# Nanobody design against a DUF1905 domain-containing protein

Target, a DUF1905 domain-containing protein from Alphaproteobacteria: MAEGFTFTARILRKEAFLPRYVVVKPEFVLGRTGSFAALVSLNGSAPFARTVHPWGKGSEAFFFNLTEPQCRKAGVDTGSVCEVRVEPLDR

Starting nanobody, numbered sequentially rather than by an antibody scheme: QVQLQESGGGLVQAGGSLRLSCAASGRTFDTAITGWFRQAPGKEREFVAAINLDSGITKYVDSVKGRFTISRDNSKNTVYLEMNSLKPEDTAVYYCGATDYNSERLLSLFDFDYWGQGTQVTVSS

Every structure and binding outcome here comes from computation, not experiment.

## Trial 1

Q: Say whether Ile33Leu/Asp100Ser/Glu104Ile raises predicted binding over the incumbent, the best design so far.

A: It doesn't; it lowers it sharply. In CDR3, Ser100 loses Asp100's hydrogen bonds to target His53 and Asn65, and the pose shifts. Ile104 gains contact with target His53 and Phe63, while Leu33 in CDR1 still rests on target Phe17. The lost bonds may matter most, but no replacement is isolated here.

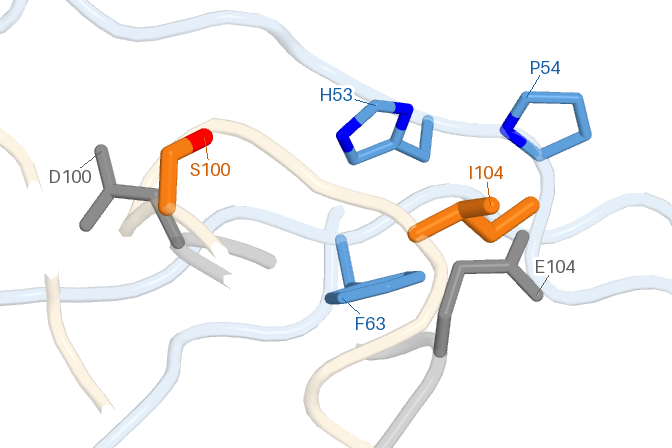
Glu104Ile and Asp100Ser near target His53 and Phe63, with old side chains gray, new ones orange and target residues blue. Throughout, dashed lines are the polar contacts of just the one model drawn; the discussion ignores those that don't recur across predictions.

## Trial 2

Q: If you tried Phe29Leu, what predicted outcome for binding would you anticipate?

A: A decline. Neither side chain at this CDR1 position keeps steady contact with the target. The binder's Asp100 loses a hydrogen bond to target Asn65, so the effect may be indirect.

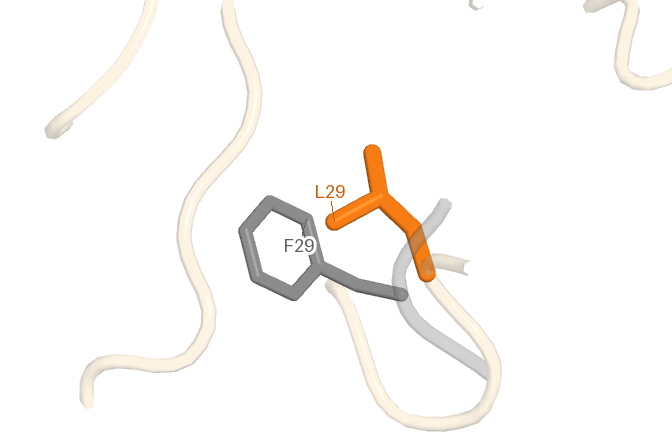
Phe29Leu, with no target residue close enough to be drawn.

## Trial 3

Q: Is the Asp100Leu variant predicted to be a poorer binder than the incumbent?

A: Yes, a much poorer one. Leucine still lies against target His53 and keeps the backbone hydrogen bond to target Asn65, but its side chain cannot hydrogen-bond to either. This suggests that the site needs aspartate's polar end as well as packing.

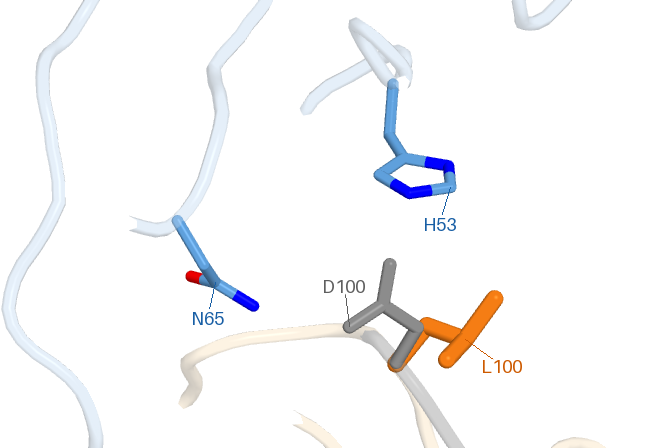
Asp100Leu beside target His53 and Asn65.

## Trial 4

Q: Where does Asp54Leu stand relative to the incumbent in predicted binding?

A: Far behind. Asp54 in CDR2 sits against target Thr67 and Glu68 and hydrogen-bonds to the latter's backbone, despite their like charges. With leucine, no reliable binding arrangement emerges, so that bond plausibly outweighs the repulsion.

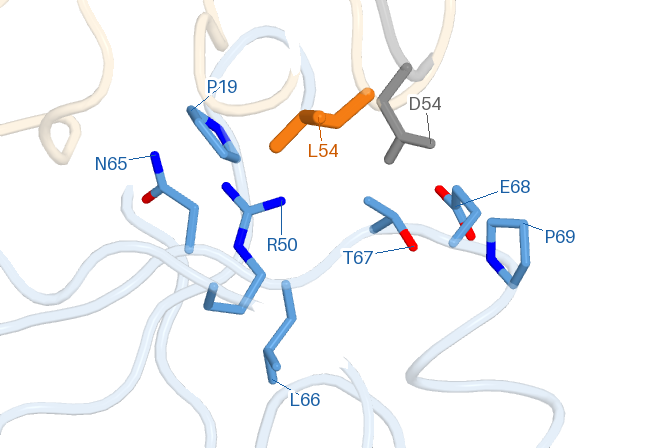
Asp54Leu with target residues including Thr67, Glu68 and Pro69.

## Trial 5

Q: Is Asp54Phe/Ile57Asp/Leu107Gln predicted to disrupt association with the target?

A: Yes, severely, and the binder's placement becomes uncertain. The variant removes Asp54's carboxylate and puts a charge where Ile57 in CDR2 covered target Ala16 and Phe17. Leu107 in CDR3 had no lasting contact. Losing Asp54 could be enough, given Trial 4.

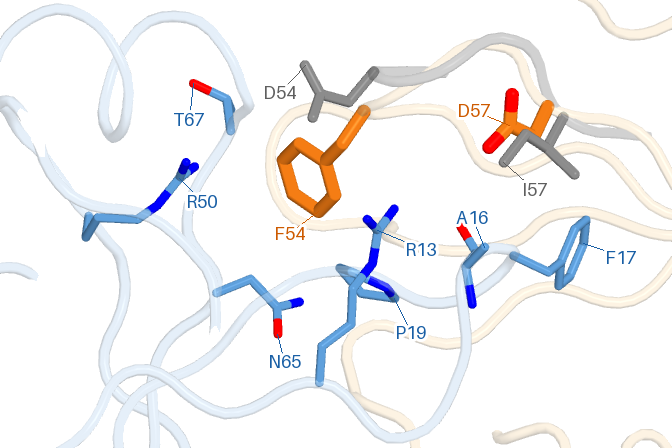
Asp54Phe and Ile57Asp with target residues including Ala16, Phe17 and Thr67.

## Trial 6

Q: Say whether Ile51Pro/Tyr101Phe raises predicted binding.

A: It doesn't; it lowers it greatly, leaving no dependable pose. Ile51 only grazed target Phe17, but proline could distort CDR2. Tyr101 in CDR3 lay against target His53 and Phe63, and phenylalanine removes only its hydroxyl. The two effects cannot be separated.

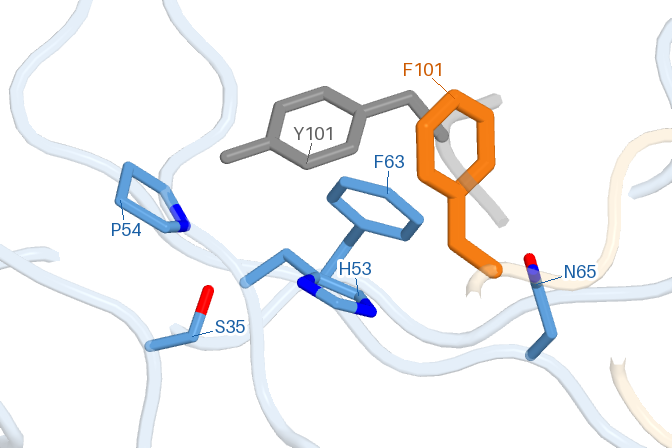
Tyr101Phe, laid onto the earlier pose, near target His53 and Phe63.

## Trial 7

Q: What would you expect Thr31Ile/Ser55Asn to do to modelled binding?

A: Improve it. Asn55 in CDR2 hydrogen-bonds to the backbone of target Ala16, whereas serine merely brushed target Glu68. Ile31 in CDR1 gives up threonine's contacts with target Pro19, Asn65, Leu66 and Thr67. Meanwhile, the salt bridge to target Arg50 passes from the binder's Asp30 to its Asp100, and Asp30 bonds to target Thr51. Either replacement could be responsible, and both are carried forward.

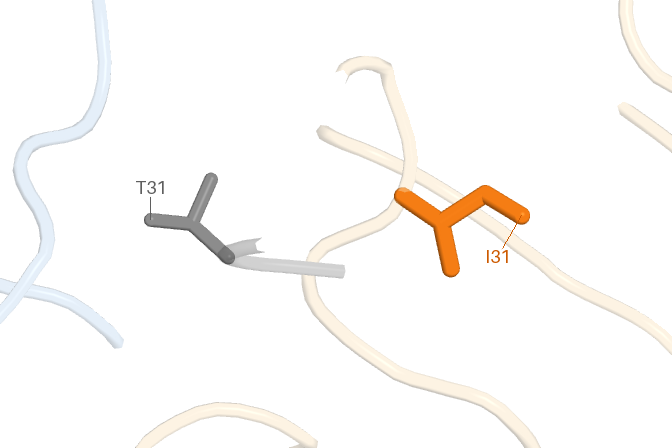
Thr31Ile, with the old binder laid onto the new pose and no target residue close enough to be drawn.

## Trial 8

Q: Is Asp30Ser/Ile57Ser a poorer binder than the incumbent in the prediction?

A: Yes, a poorer binder. Ser30 preserves the hydrogen bond to target Thr51, but the small Ser57 touches target Phe17 without reaching Ala16. The binder's Asn52 also stops packing against that phenylalanine. Thinner coverage of this target loop is a possible cause.

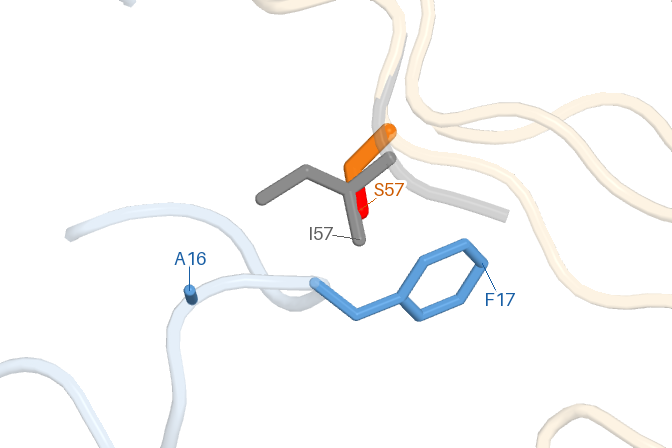
Ile57Ser beside target Ala16 and Phe17.

## Trial 9

Q: Where does Ile33Arg/Ser103Gly stand against the incumbent in computed binding?

A: Far behind. Arg33 keeps the contact with target Phe17 and adds Leu18, while CDR3 position 103 stays marginal to the interface. The contacts do not explain so large a drop, though a charge among nonpolar groups or a more flexible loop could be costly.

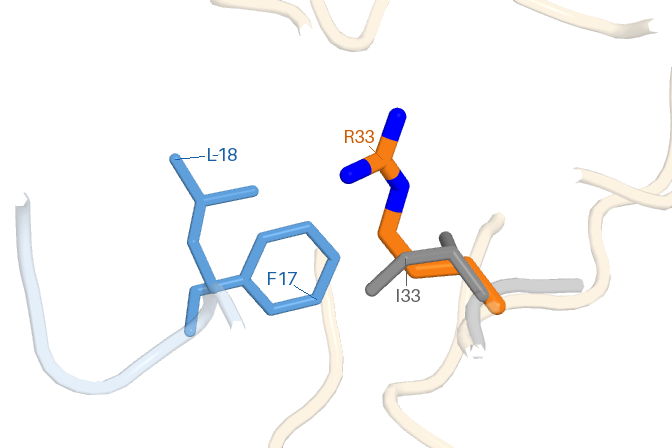
Ile33Arg beside target Phe17 and Leu18.

## Trial 10

Q: Is Phe29Leu predicted to disrupt the current incumbent's association with the target?

A: No, association is promoted. Phe29 now only skims target Ala49, Arg50 and Thr51, whereas leucine settles against Arg50. The same replacement lost in Trial 2, so its value apparently depends on the changes from Trial 7. Leu29 joins the incumbent.

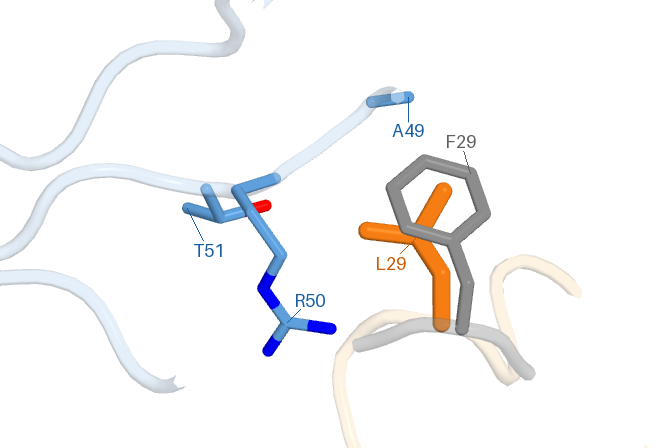
Phe29Leu beside target Ala49, Arg50 and Thr51.

## Trial 11

Q: Say whether Leu29Phe/Ile57Arg/Leu106Pro raises predicted binding.

A: It doesn't; it lowers it steeply. Phe29 undoes the previous gain, meeting target Ala49 instead of Arg50. Arg57 still covers target Ala16 and Phe17, but Pro106 in CDR3 loses leucine's hold on target Phe17 and Leu18. That lost nonpolar contact probably contributes.

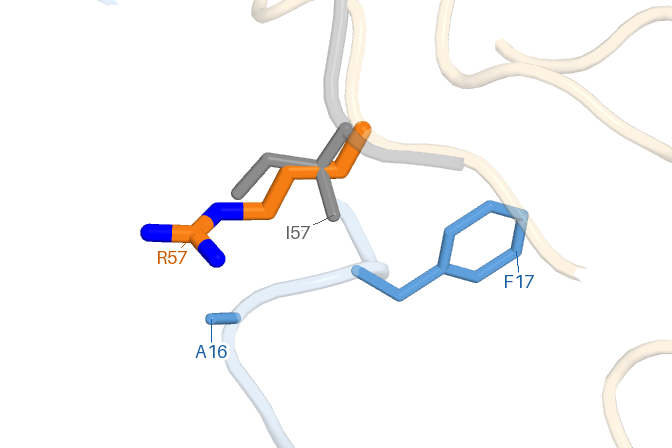
Ile57Arg beside target Ala16 and Phe17.

## Trial 12

Q: If you tried Asp30Leu/Ile57Asp, what computed binding outcome would you anticipate?

A: A large decline. Leu30 cannot keep the hydrogen bond to target Thr51, and Asp57 loses touch with target Ala16. The pose shifts, and the binder's Asp100 lets go of target His53. Both replacements seem chemically mismatched to their sites, though neither is tested alone.

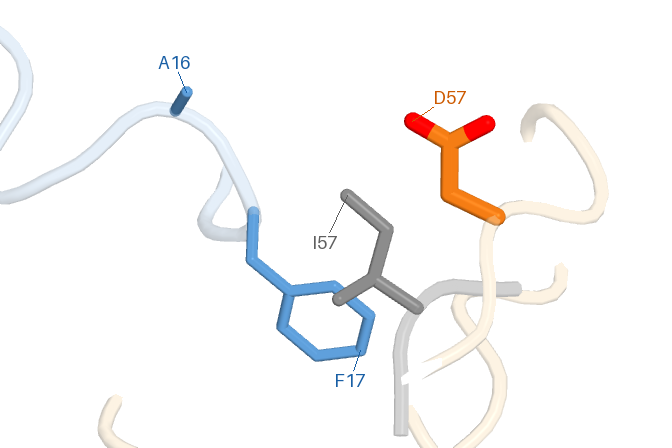
Ile57Asp beside target Ala16 and Phe17.

## Trial 13

Q: Is Thr58Phe/Lys59Asp predicted to bind more poorly than the incumbent?

A: Yes, far more poorly. Lys59 in CDR2 forms a salt bridge with target Glu15 and lies along target Phe17; the short, negative aspartate does neither. Position 58 stays at the fringe, making the charge reversal the likelier cause.

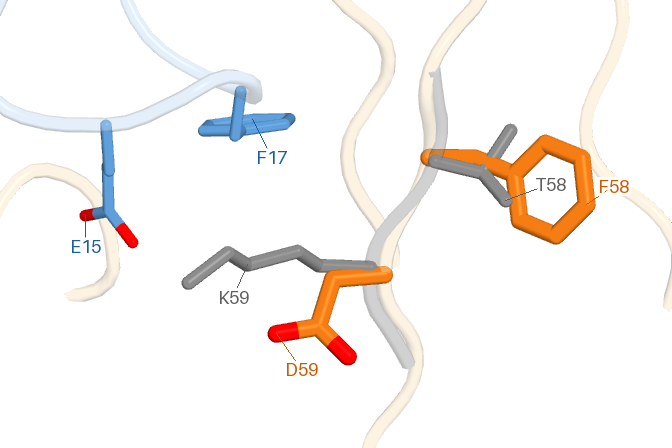
Lys59Asp and Thr58Phe near target Glu15 and Phe17.

## Trial 14

Q: Where does Asp54Asn stand relative to the incumbent in modelled binding?

A: Far behind. Asparagine still touches target Glu68 but loses the bond to its backbone and the contact with target Thr67. The pose shifts, breaking the bonds from the binder's Asp30 and Asp100 to target Thr51 and His53, respectively. Since even this similar shape does poorly, the carboxylate itself seems important.

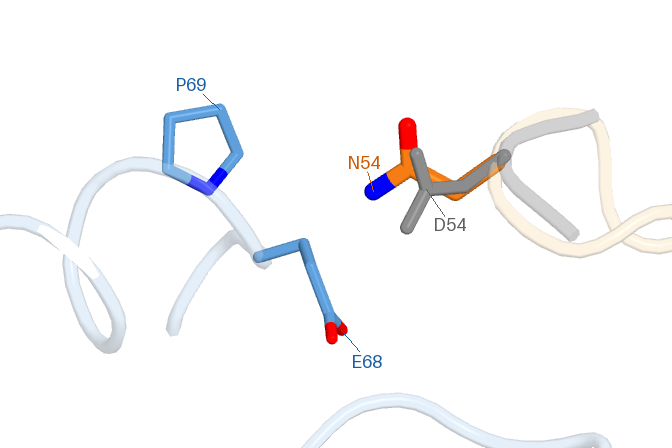
Asp54Asn near target Glu68 and Pro69, with the old binder laid onto the new pose.

## Trial 15

Q: Is Asn52Leu/Asn102Val expected to disrupt association with the target?

A: Yes, badly, and the model finds no convincing placement. Asn52 in CDR2 bonded to the backbone of target Phe17. Asn102 in CDR3 bonded to target Asn65 and the Pro19 backbone while nestling against target Tyr21 and Phe63. Nonpolar side chains cannot supply these hydrogen bonds, which may explain the loss.

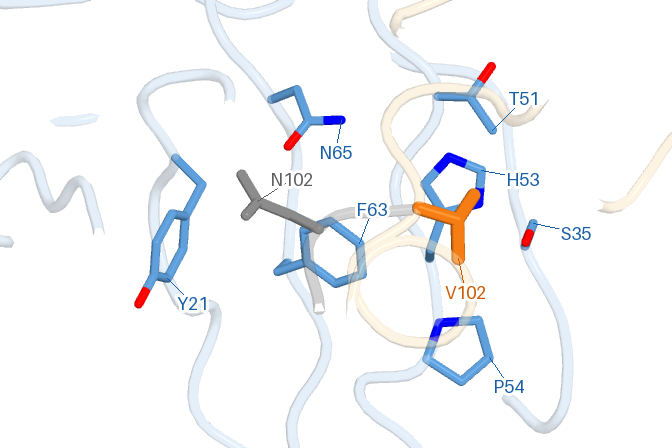
Asn102Val, laid onto the earlier pose, with target residues including Tyr21, Phe63 and Asn65.

## Trial 16

Q: Say whether Ala50Tyr/Asn102Trp raises predicted binding.

A: It doesn't; it lowers it drastically, and the pose is unreliable. Ala50 in CDR2 sat against target Phe17, and Asn102 fitted among target Pro19, Tyr21, Phe63 and Asn65. Large rings may crowd either site, and tryptophan lacks asparagine's amide.

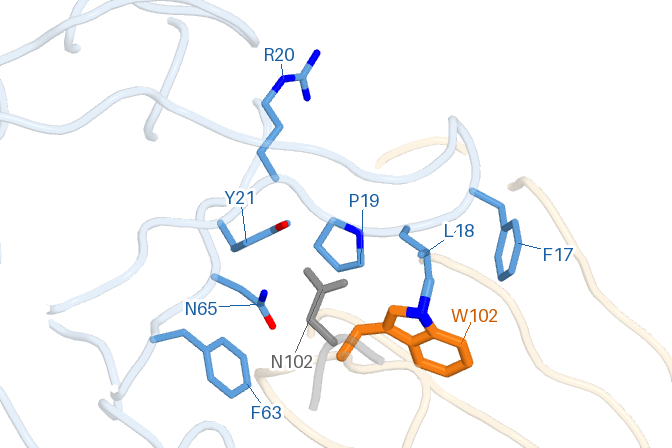
Asn102Trp with target residues including Pro19, Tyr21, Phe63 and Asn65.

## Trial 17

Q: If you tried Asn102Gln, what predicted effect on binding would you anticipate?

A: Essentially no change. Glutamine preserves asparagine's hydrogen bonds and packing, and also reaches target Trp55. The site appears to tolerate extra length when the amide remains, but the added contact brings no clear benefit. The incumbent keeps Asn102.

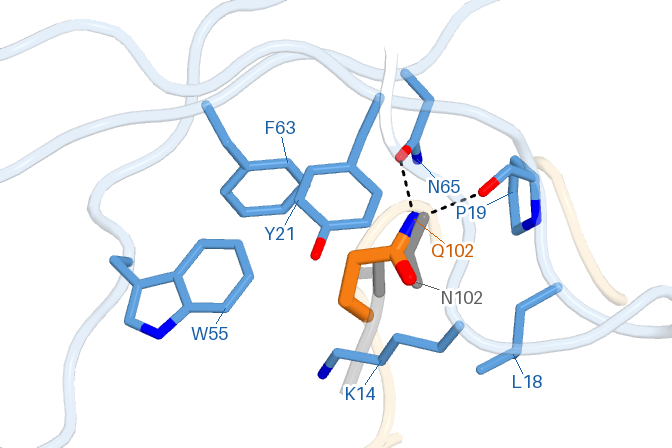
Asn102Gln with target residues including Pro19, Tyr21, Trp55 and Asn65.

## Trial 18

Q: Is Asn55Arg/Ser103Asn computed to be a poorer binder than the incumbent?

A: Yes, much poorer. Arg55 loses the hydrogen bond to the backbone of target Ala16 and brings a positive charge close to target Arg13. Position 103 makes only glancing contacts either way, so position 55 is the more plausible source.

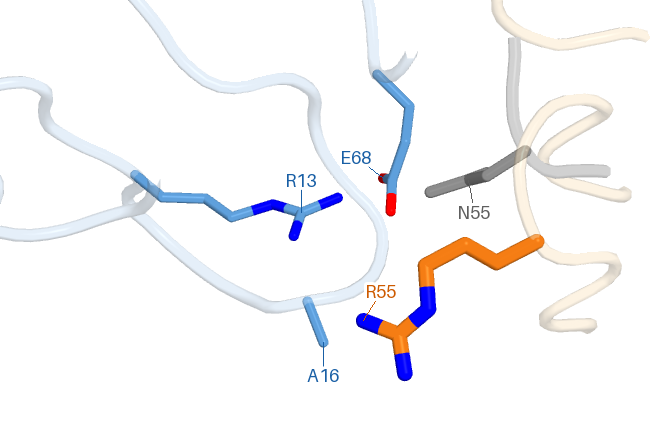
Asn55Arg near target Arg13, Ala16 and Glu68.

## Trial 19

Q: Where does Thr58Lys/Tyr101Gln/Phe112Tyr stand against the incumbent in predicted binding?

A: Ahead, and all three replacements are kept. Gln101 only brushes target His53 and Phe63, where tyrosine packed, and neither Lys58 nor Tyr112 in CDR3 has steady target contact. The binder's Asn102 gains a backbone hydrogen bond to target Lys14, perhaps through a small loop adjustment. The contacts do not show which replacement helps.

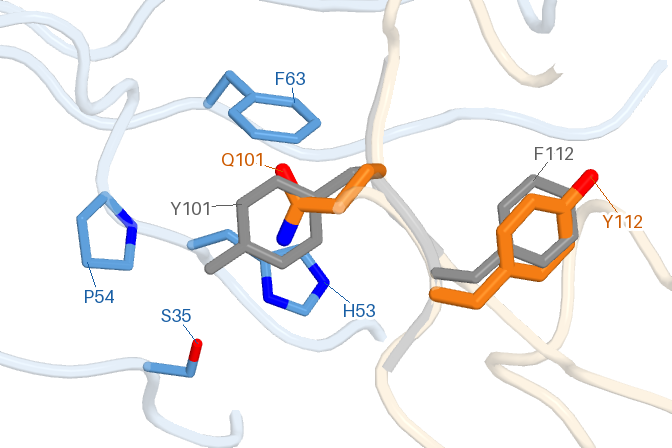
Tyr101Gln and Phe112Tyr, with target residues including His53 and Phe63.

## The overall best design

The best design is the starting nanobody with Phe29Leu/Thr31Ile/Ser55Asn/Thr58Lys/Tyr101Gln/Phe112Tyr. It is predicted to bind far better than the start, with a confidently modelled interface.

Final sequence: QVQLQESGGGLVQAGGSLRLSCAASGRTLDIAITGWFRQAPGKEREFVAAINLDNGIKKYVDSVKGRFTISRDNSKNTVYLEMNSLKPEDTAVYYCGATDQNSERLLSLFDYDYWGQGTQVTVSS

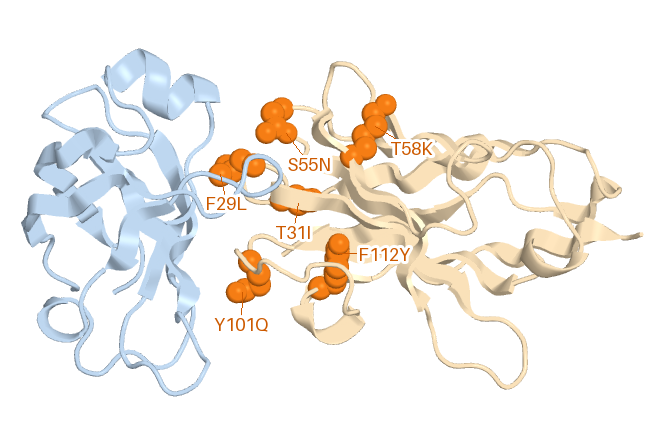
The whole final complex, with the target pale blue, the binder pale orange and side chains that differ from the start as orange spheres.

## What this target wants

The predictions most clearly favor aspartate at binder positions 54 and 100. Asp54 bonds to the backbone of target Glu68, while Asp100 links target Arg50, His53 and Asn65. Binder position 102 suits an amide, asparagine or glutamine, between target Pro19, Tyr21, Phe63 and Asn65.

Around target Phe17, the predictions favor nonpolar cover from binder Ile33, Ile57 and Leu106, with Asn52 and Asn55 bonding to the target loop's backbone and Lys59 pairing with target Glu15. Binder position 30 seems to need a hydrogen-bonding side chain for target Thr51. These preferences are less certain because they come from combined replacements. Leu29 is favored only once Thr31Ile/Ser55Asn is present.

The predictions argue against trading these polar anchors for hydrophobic side chains, or even Asp54 for asparagine. More tentatively, they disfavor large rings at binder positions 50 and 102, proline at 51 and 106, charges at 33 and 57, and like charges facing target Arg13 or Glu15.